The binder covers a surface of an archaeal ADP-ribose pyrophosphatase where strands rich in hydrophobic side chains are bordered by loops carrying both aromatic and charged residues. It is a nanobody of 120 residues with three binding loops, CDR1 to CDR3, numbered sequentially along the chain and not by an antibody scheme. Every structure and outcome here comes from computer prediction, with nothing measured in the laboratory.

Target sequence: MNSKSMPVSITPLMAVDIIILYNGNIVLIKRKNPPFQDKFALPGGFIEVGETVEEAAAREAKEETGLDIKIHTLVGVYSEPTRDPRGHIISICFLASGDGLLKSGSDAKDIKNSSIYPKFPI

Starting binder sequence: QVQLQESGGGLVQAGGSLRLSCAASGSTSNILTMGWYRQAPGKEREFVAGIVLERYPNYADSVKGRFTISRDNDTVYLQMNSLKPEDTAVYYCAAFVVSWSYGSVLEAYWGQGTQVTVSS

The two are predicted to dock like this:
């Protein structure tokens, strides 16, 4: 039996971040755990094997905010190797609109229907 | 990393107009939103208007239909029409930046403020 295994490649991790427009505001999550405890961040997370980047964005948005999303555009790909202190992580950022009832996810201390403008803490 | 410079404040009669400007400089490529807040004496700072990615404006109810926000690259404008004495405040420009280096955390940057005074 002569099947050749694929070489093990060392590659960066892939993540998505989503700018979710909801009721005229941007949805942010408040980080629950270090290193960013109590900081506001975009909803997002790692892409799982077997997903497209769009599927990952929809899954992460649902898990973290409870919202269904419609992706409008790719905002950017952020690939600088040192950009994330957790390691070499590439982020693919989408702009989307959200629908449904906003609720907290397991990885966030609070989810707020927050506008950066009125509800963003100093 | 981001510096904000407001201009355009002043004294105006009720019913008049002013146009505020705010120029961002420094590391501006990751600005998610820019906007305006205001603070009257003895009151908390309150949201006035903001714009996401140059395309999606949002307004406080108290200013809808009277104020218009727009953004051209790293400069945000606030056109204030039909001004009322209640609009008297220090107006602060804000920029909210996604820190792609720190887990997509938002960081806020503030200007020094510009006084708007609306007389009866």
């Amino acid at each position: 039996m002569n099947s050749k295994s694929m070489p093990v490649s060392i590659t960066p991790l892939m993540a998505v971040d989503i700018i979710i427009l909801y009721n005229g505001n941007i949805v942010l999550i408040k980080r629950k755990n270090p290193p960013f405890q109590d900081k506001f961040a975009l909803p997002g997370g790692f892409i799982e094997v077997g997903e497209t980047v769009e599927e990952a964005a929809a899954r992460e948005a649902k898990e973290e905010t409870g919202l269904d999303i419609k992706i409008h555009t790719l905002v950017g790909v952020y690939s600088e190797p040192t950009r994330d202190p957790r390691g070499h992580i590439i982020s693919i950022c989408f702009l989307a609109s959200g629908d449904g009832l906003l609720k907290s996810g397991s990885d966030a201390k609070d989810i707020k229907n927050s506008s950066i403008y009125p509800k963003f803490p100093i | 990393q981001v510096q904000l410079q407001e201009s355009g404040g002043g004294l105006v009669q009720a019913g008049g107009s002013l146009r505020l400007s705010c120029a961002a400089s420094g590391s501006t490529s990751n600005i998610l939103t820019m906007g305006w807040y205001r603070q009257a004496p003895g009151k908390e700072r309150e949201f006035v208007a903001g714009i996401v990615l140059e395309r999606y404006p949002n307004y406080a109810d108290s200013v809808k239909g009277r104020f218009t926000i727009s953004r051209d690259n790293d400069t945000v404008y606030l056109q204030m029409n039909s001004l009322k004495p209640e609009d008297t405040a220090v107006y602060y420009c804000a920029a909210f930046v996604v820190s792609w280096s720190y887990g997509s955390v938002l960081e806020a940057y503030w200007g020094q403020g510009t006084q708007v005074t609306v007389s009866s």

Each step makes one edit to the best design so far and is compared with that design.

## Step 1: Trp100

The first edit is tryptophan 100 to phenylalanine, in CDR3. The tryptophan rests against the target's Asp17, Leu42, Tyr78 and Cys93, and its backbone hydrogen-bonds to Arg83. The edit is predicted to be tolerated, but without a gain it is not kept. Phenylalanine loses only the Asp17 contact, so a smaller aromatic ring seems sufficient.

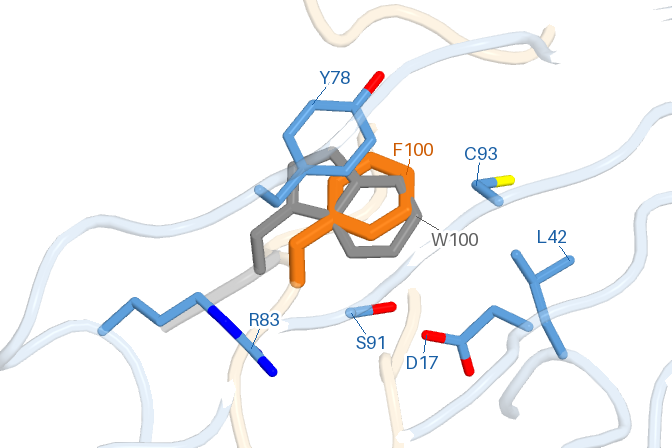
Tryptophan 100 to phenylalanine, with the old side chain gray, the new one orange, and target residues including Asp17, Leu42 and Tyr78 blue. Throughout, dashed lines are the polar contacts of just the one model drawn; the description keeps to bonds found in a majority of the models.

## Step 2: Gly103

The backbone of CDR3's Gly103 hydrogen-bonds to the target's Arg31. With glycine 103 to serine, predicted affinity holds level, and glycine stays. Serine gives up that bond and touches the target's Phe36, perhaps an even trade.

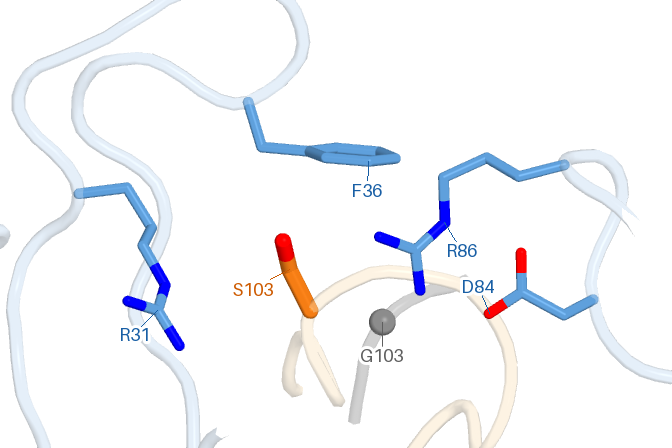
Glycine 103 to serine, near target Arg31 and Phe36.

## Step 3: Asn58

In CDR2, asparagine 58 to serine shortens a residue that touches the target's Gly24 and hydrogen-bonds to its backbone. The design ranks about the same and is set aside. Serine preserves the bond without the packing, suggesting that the extra bulk adds little.

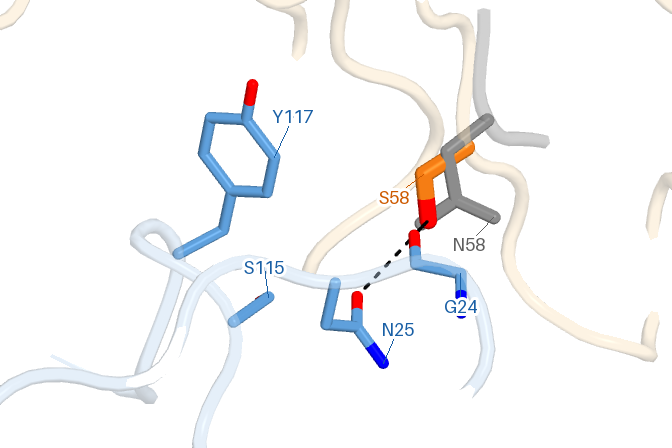
Asparagine 58 to serine, near target Gly24 and Asn25.

## Step 4: Ser101

CDR3's Ser101 lies against the target's Arg83, and their backbones share a hydrogen bond. Serine 101 to threonine is computed to be neutral, so it is not adopted. Threonine still touches Arg83 but loses the bond, which appears dispensable.

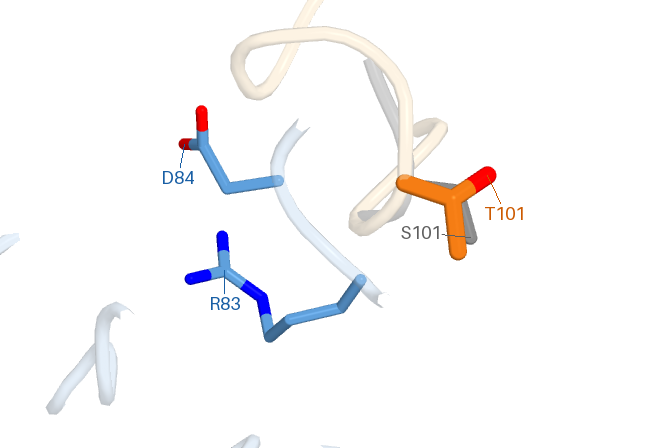
Serine 101 to threonine, beside target Arg83 and Asp84.

## Step 5: Ser101

Serine 101 to glutamine puts a longer side chain at the same contact with Arg83. Predicted affinity is essentially unchanged, and serine remains. Glutamine only grazes the target's Thr82, Arg83 and Asp84, so this position probably contributes little.

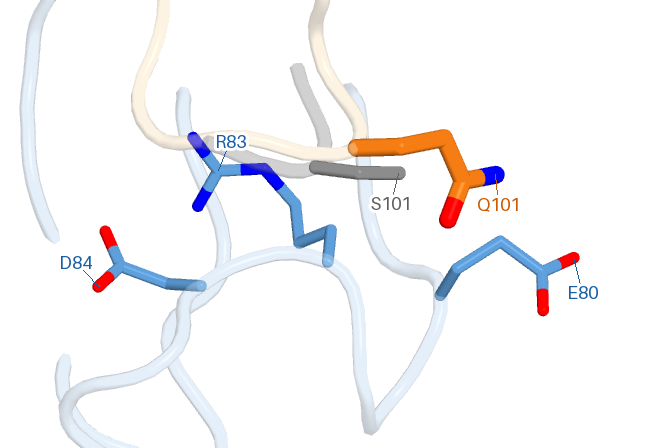
Serine 101 to glutamine, near target Glu80, Arg83 and Asp84.

## Step 6: Phe96

Phenylalanine 96 to alanine removes a CDR3 ring that sits against the target's Tyr117 and Phe120. Predicted affinity increases, and this becomes the best design so far. Alanine makes no lasting contact in this model, while the binder's Ser104 gains one with the target's Leu42. The ring may have crowded the target's C-terminal segment, keeping CDR3 from settling.

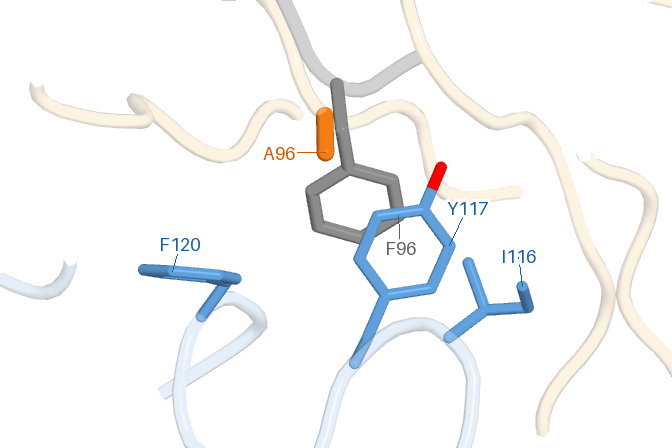
Phenylalanine 96 to alanine, near target Tyr117 and Phe120.

## Step 7: Thr33

In the design now carrying Ala96, Thr33 of CDR1 touches the target's Ile116. Threonine 33 to arginine leaves the ranking about where it was and is not carried forward. Arginine hydrogen-bonds to the target's Asn25 instead, a polar contact that may merely offset the lost packing.

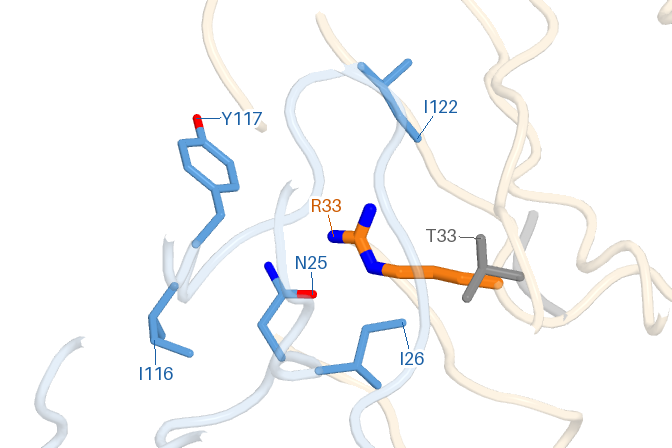
Threonine 33 to arginine, near target Asn25 and Ile116.

## Step 8: Gly35

Glycine 35 to alanine adds a methyl group at a CDR1 position with no stable target contact. This is predicted to be tolerated, no more, and glycine is retained. Alanine reaches the target's Pro121 while the binder's Ser104 loses its packing on Leu42, so the effects may cancel.

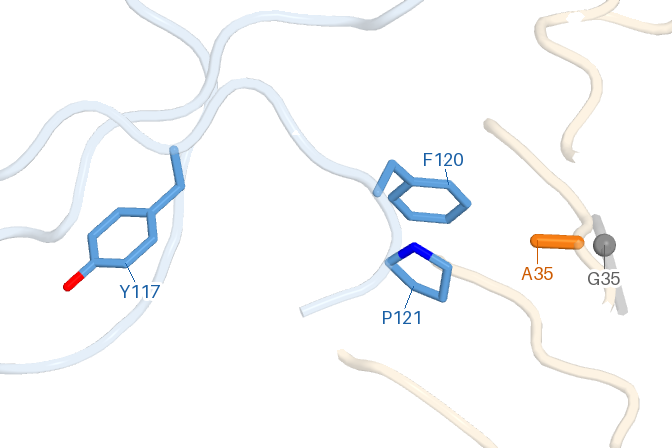
Glycine 35 to alanine, near target Phe120 and Pro121.

## Step 9: Leu106

CDR3's Leu106 nestles among the target's Leu28, Ala41 and Leu42, with a hydrogen bond between its backbone and that of Phe40. Leucine 106 to lysine is computed to be unfavorable and is discarded. Lysine keeps the bond but packs only against Leu28, and a hydrogen bond from the binder's Asn58 to the target's Asn25 disappears. A charged side chain probably suits this hydrophobic patch poorly.

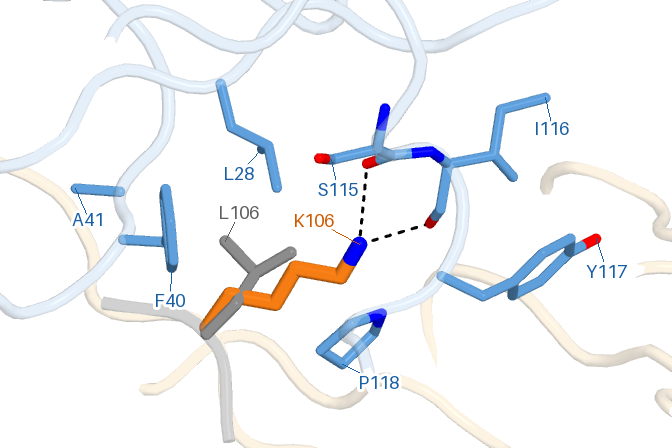
Leucine 106 to lysine, beside target Leu28, Phe40 and Ala41.

## Step 10: Trp100

Tryptophan 100 to isoleucine puts a branched aliphatic group where the ring meets the target's Asp17, Leu42, Tyr78 and Cys93. Predicted affinity decreases, so tryptophan stays. Isoleucine retains just the Tyr78 contact and the backbone bond to Arg83. Since phenylalanine is tolerated, the site seems to need a broad ring that also reaches Leu42 and Cys93.

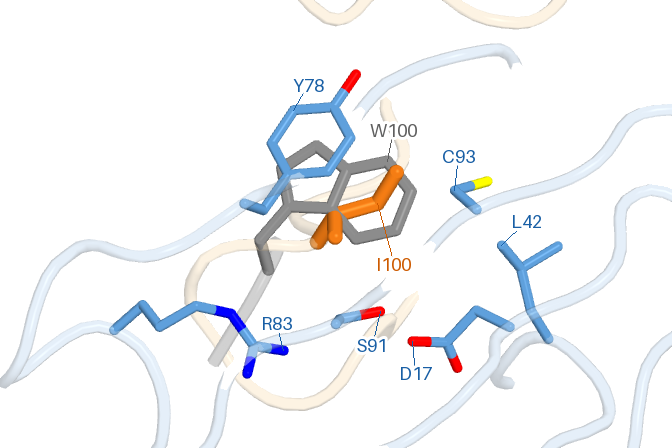
Tryptophan 100 to isoleucine, among target Leu42, Tyr78 and Cys93.

## Step 11: Ala94

Ala94, at the base of CDR3, has no persistent contact with the target. Alanine 94 to serine ranks alongside the best design so far and does not replace it. Serine makes no contact either, and the binder's Ser104 loses its packing on Leu42 at no evident cost.

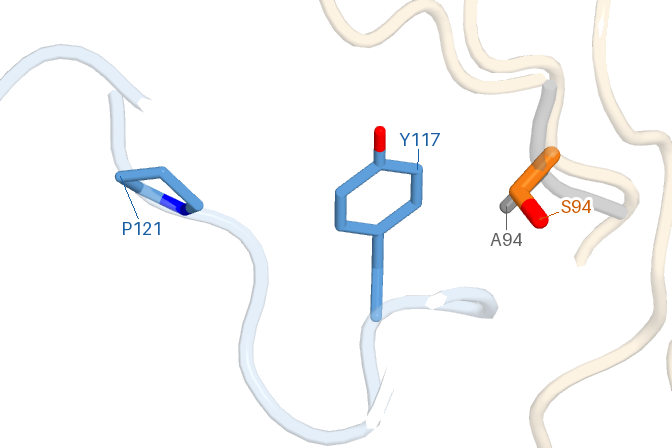
Alanine 94 to serine, shown with target Tyr117 and Pro121.

## Step 12: Leu106

Leucine 106 to valine shortens the side chain facing the target's Leu28, Ala41 and Leu42. The edit is predicted to be advantageous and joins Ala96 in the best design so far. Valine keeps all three contacts and the backbone bond to Phe40. Elsewhere, the binder's Thr33 now touches the target's Ile26, and Ser104 exchanges its packing on Leu42 for a hydrogen bond to Arg83. Valine, hydrophobic where lysine is charged and more compact than leucine, may let the loops seat more closely.

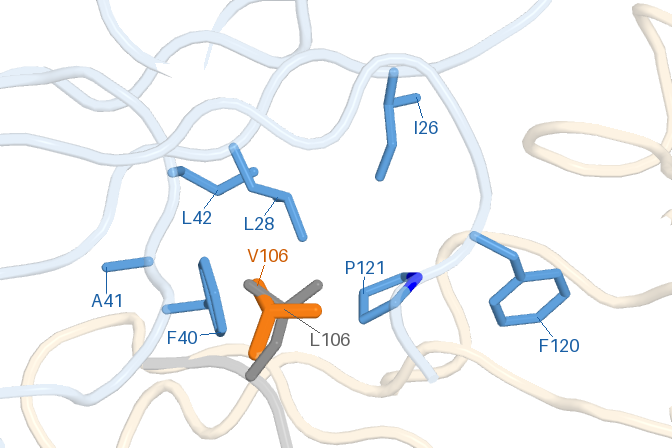
Leucine 106 to valine, among target Leu28, Ala41 and Leu42.

## Step 13: Ala96

With Val106 present, Ala96 touches the target's Phe120. Alanine 96 to phenylalanine restores the original ring. The design ranks lower, and alanine is kept. The ring lies against the target's Pro118 instead, and the binder's Val98 gains a contact with Leu42 while Thr33 loses Ile26. Both directions of this swap suggest that a bulky ring fits poorly here.

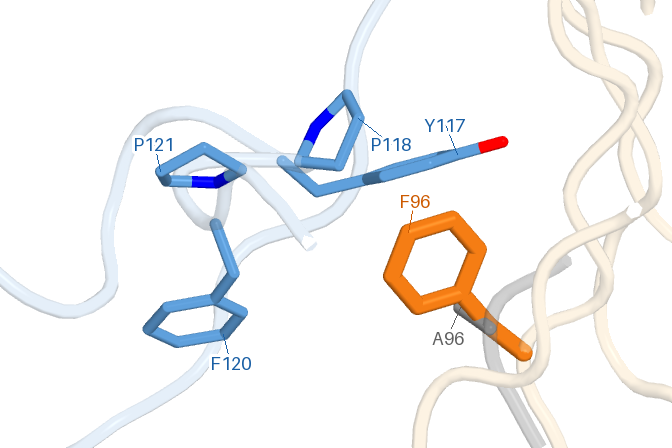
Alanine 96 to phenylalanine, near target Pro118 and Phe120.

## Step 14: Glu107

Glutamate 107 to aspartate shortens a CDR3 residue that only brushes the target's Lys39. The computed effect is negligible, and glutamate remains. Aspartate has no regular contact, implying that these opposite charges do little for the interface.

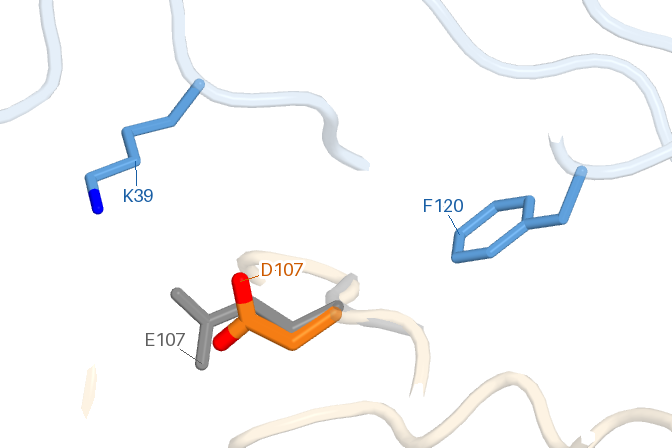
Glutamate 107 to aspartate, near target Lys39 and Phe120.

## Step 15: Tyr102

CDR3's Tyr102 leans on the target's Phe36 and shares a backbone hydrogen bond with Arg83. After tyrosine 102 to glutamine, predicted affinity is about the same, so the edit is left out. Glutamine preserves both interactions, and an aromatic ring seems optional.

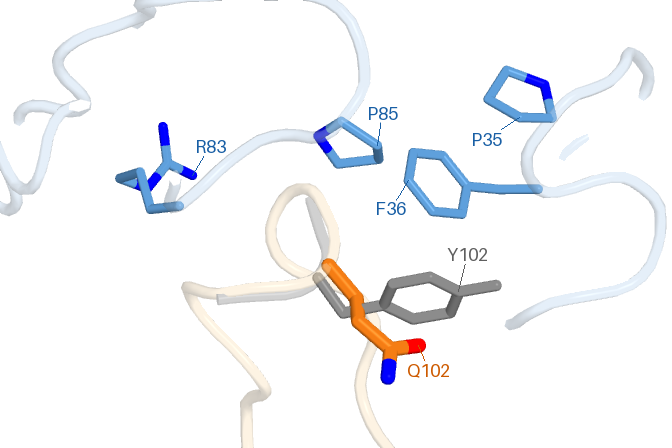
Tyrosine 102 to glutamine, near target Phe36 and Arg83.

## Step 16: Ala95

Alanine 95 to serine alters a CDR3 residue with no sustained target contact. It is computed to be neutral and is not taken up. The added hydroxyl finds no partner on the target, which probably explains the result.

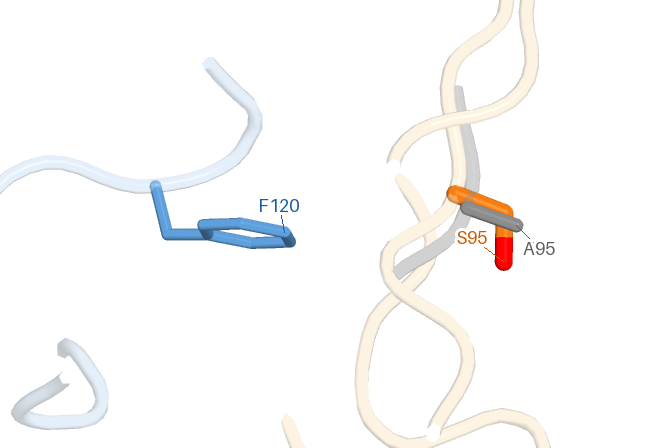
Alanine 95 to serine, shown with target Phe120.

## What this target wants from a binder

The best design overall carries phenylalanine 96 to alanine and leucine 106 to valine. It ranks far higher than the start, and its predicted interface is of moderate confidence.

Final binder sequence: QVQLQESGGGLVQAGGSLRLSCAASGSTSNILTMGWYRQAPGKEREFVAGIVLERYPNYADSVKGRFTISRDNDTVYLQMNSLKPEDTAVYYCAAAVVSWSYGSVVEAYWGQGTQVTVSS

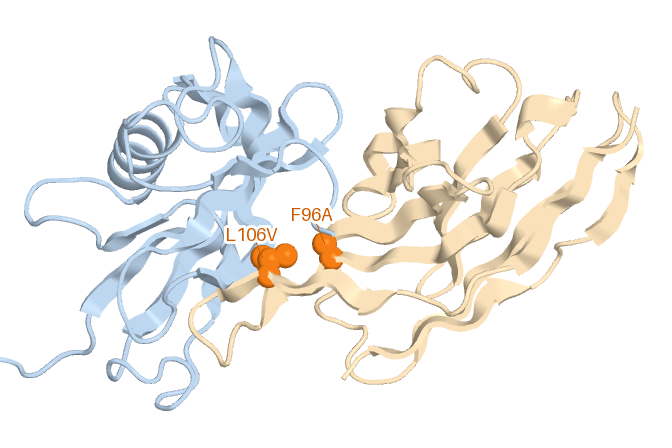
The whole final complex, with the target pale blue, the binder pale orange and the side chains that differ from the start as orange spheres.

The predictions favor an aromatic ring at binder position 100, against the target's Leu42, Tyr78 and Cys93. They favor a compact hydrophobic residue at 106, against Leu28, Ala41 and Leu42, and a small one at 96, beside Phe120. Backbone hydrogen bonds tie binder positions 100 and 102 to Arg83, 104 to Leu42 and 106 to Phe40, while Ser104 also bonds to Asp17 and Arg83.

The binder's Leu32, Val52, Leu53 and Tyr56 cover the hydrophobic patch of target Ile19, Leu21, Ile26 and Leu95. Val105 meets Phe36 and Lys39, and the framework's Tyr37 and Trp110 contact the target's C-terminal end. None of these was edited, so their preferences are untested.

Positions 33, 35, 58, 94, 95, 101, 102, 103 and 107 accept the substitutions tried without predicted benefit, so an extra contact alone is a poor guide. The choices to avoid, by these predictions, are a bulky ring at 96, loss of the ring at 100 and a charged residue such as lysine at 106.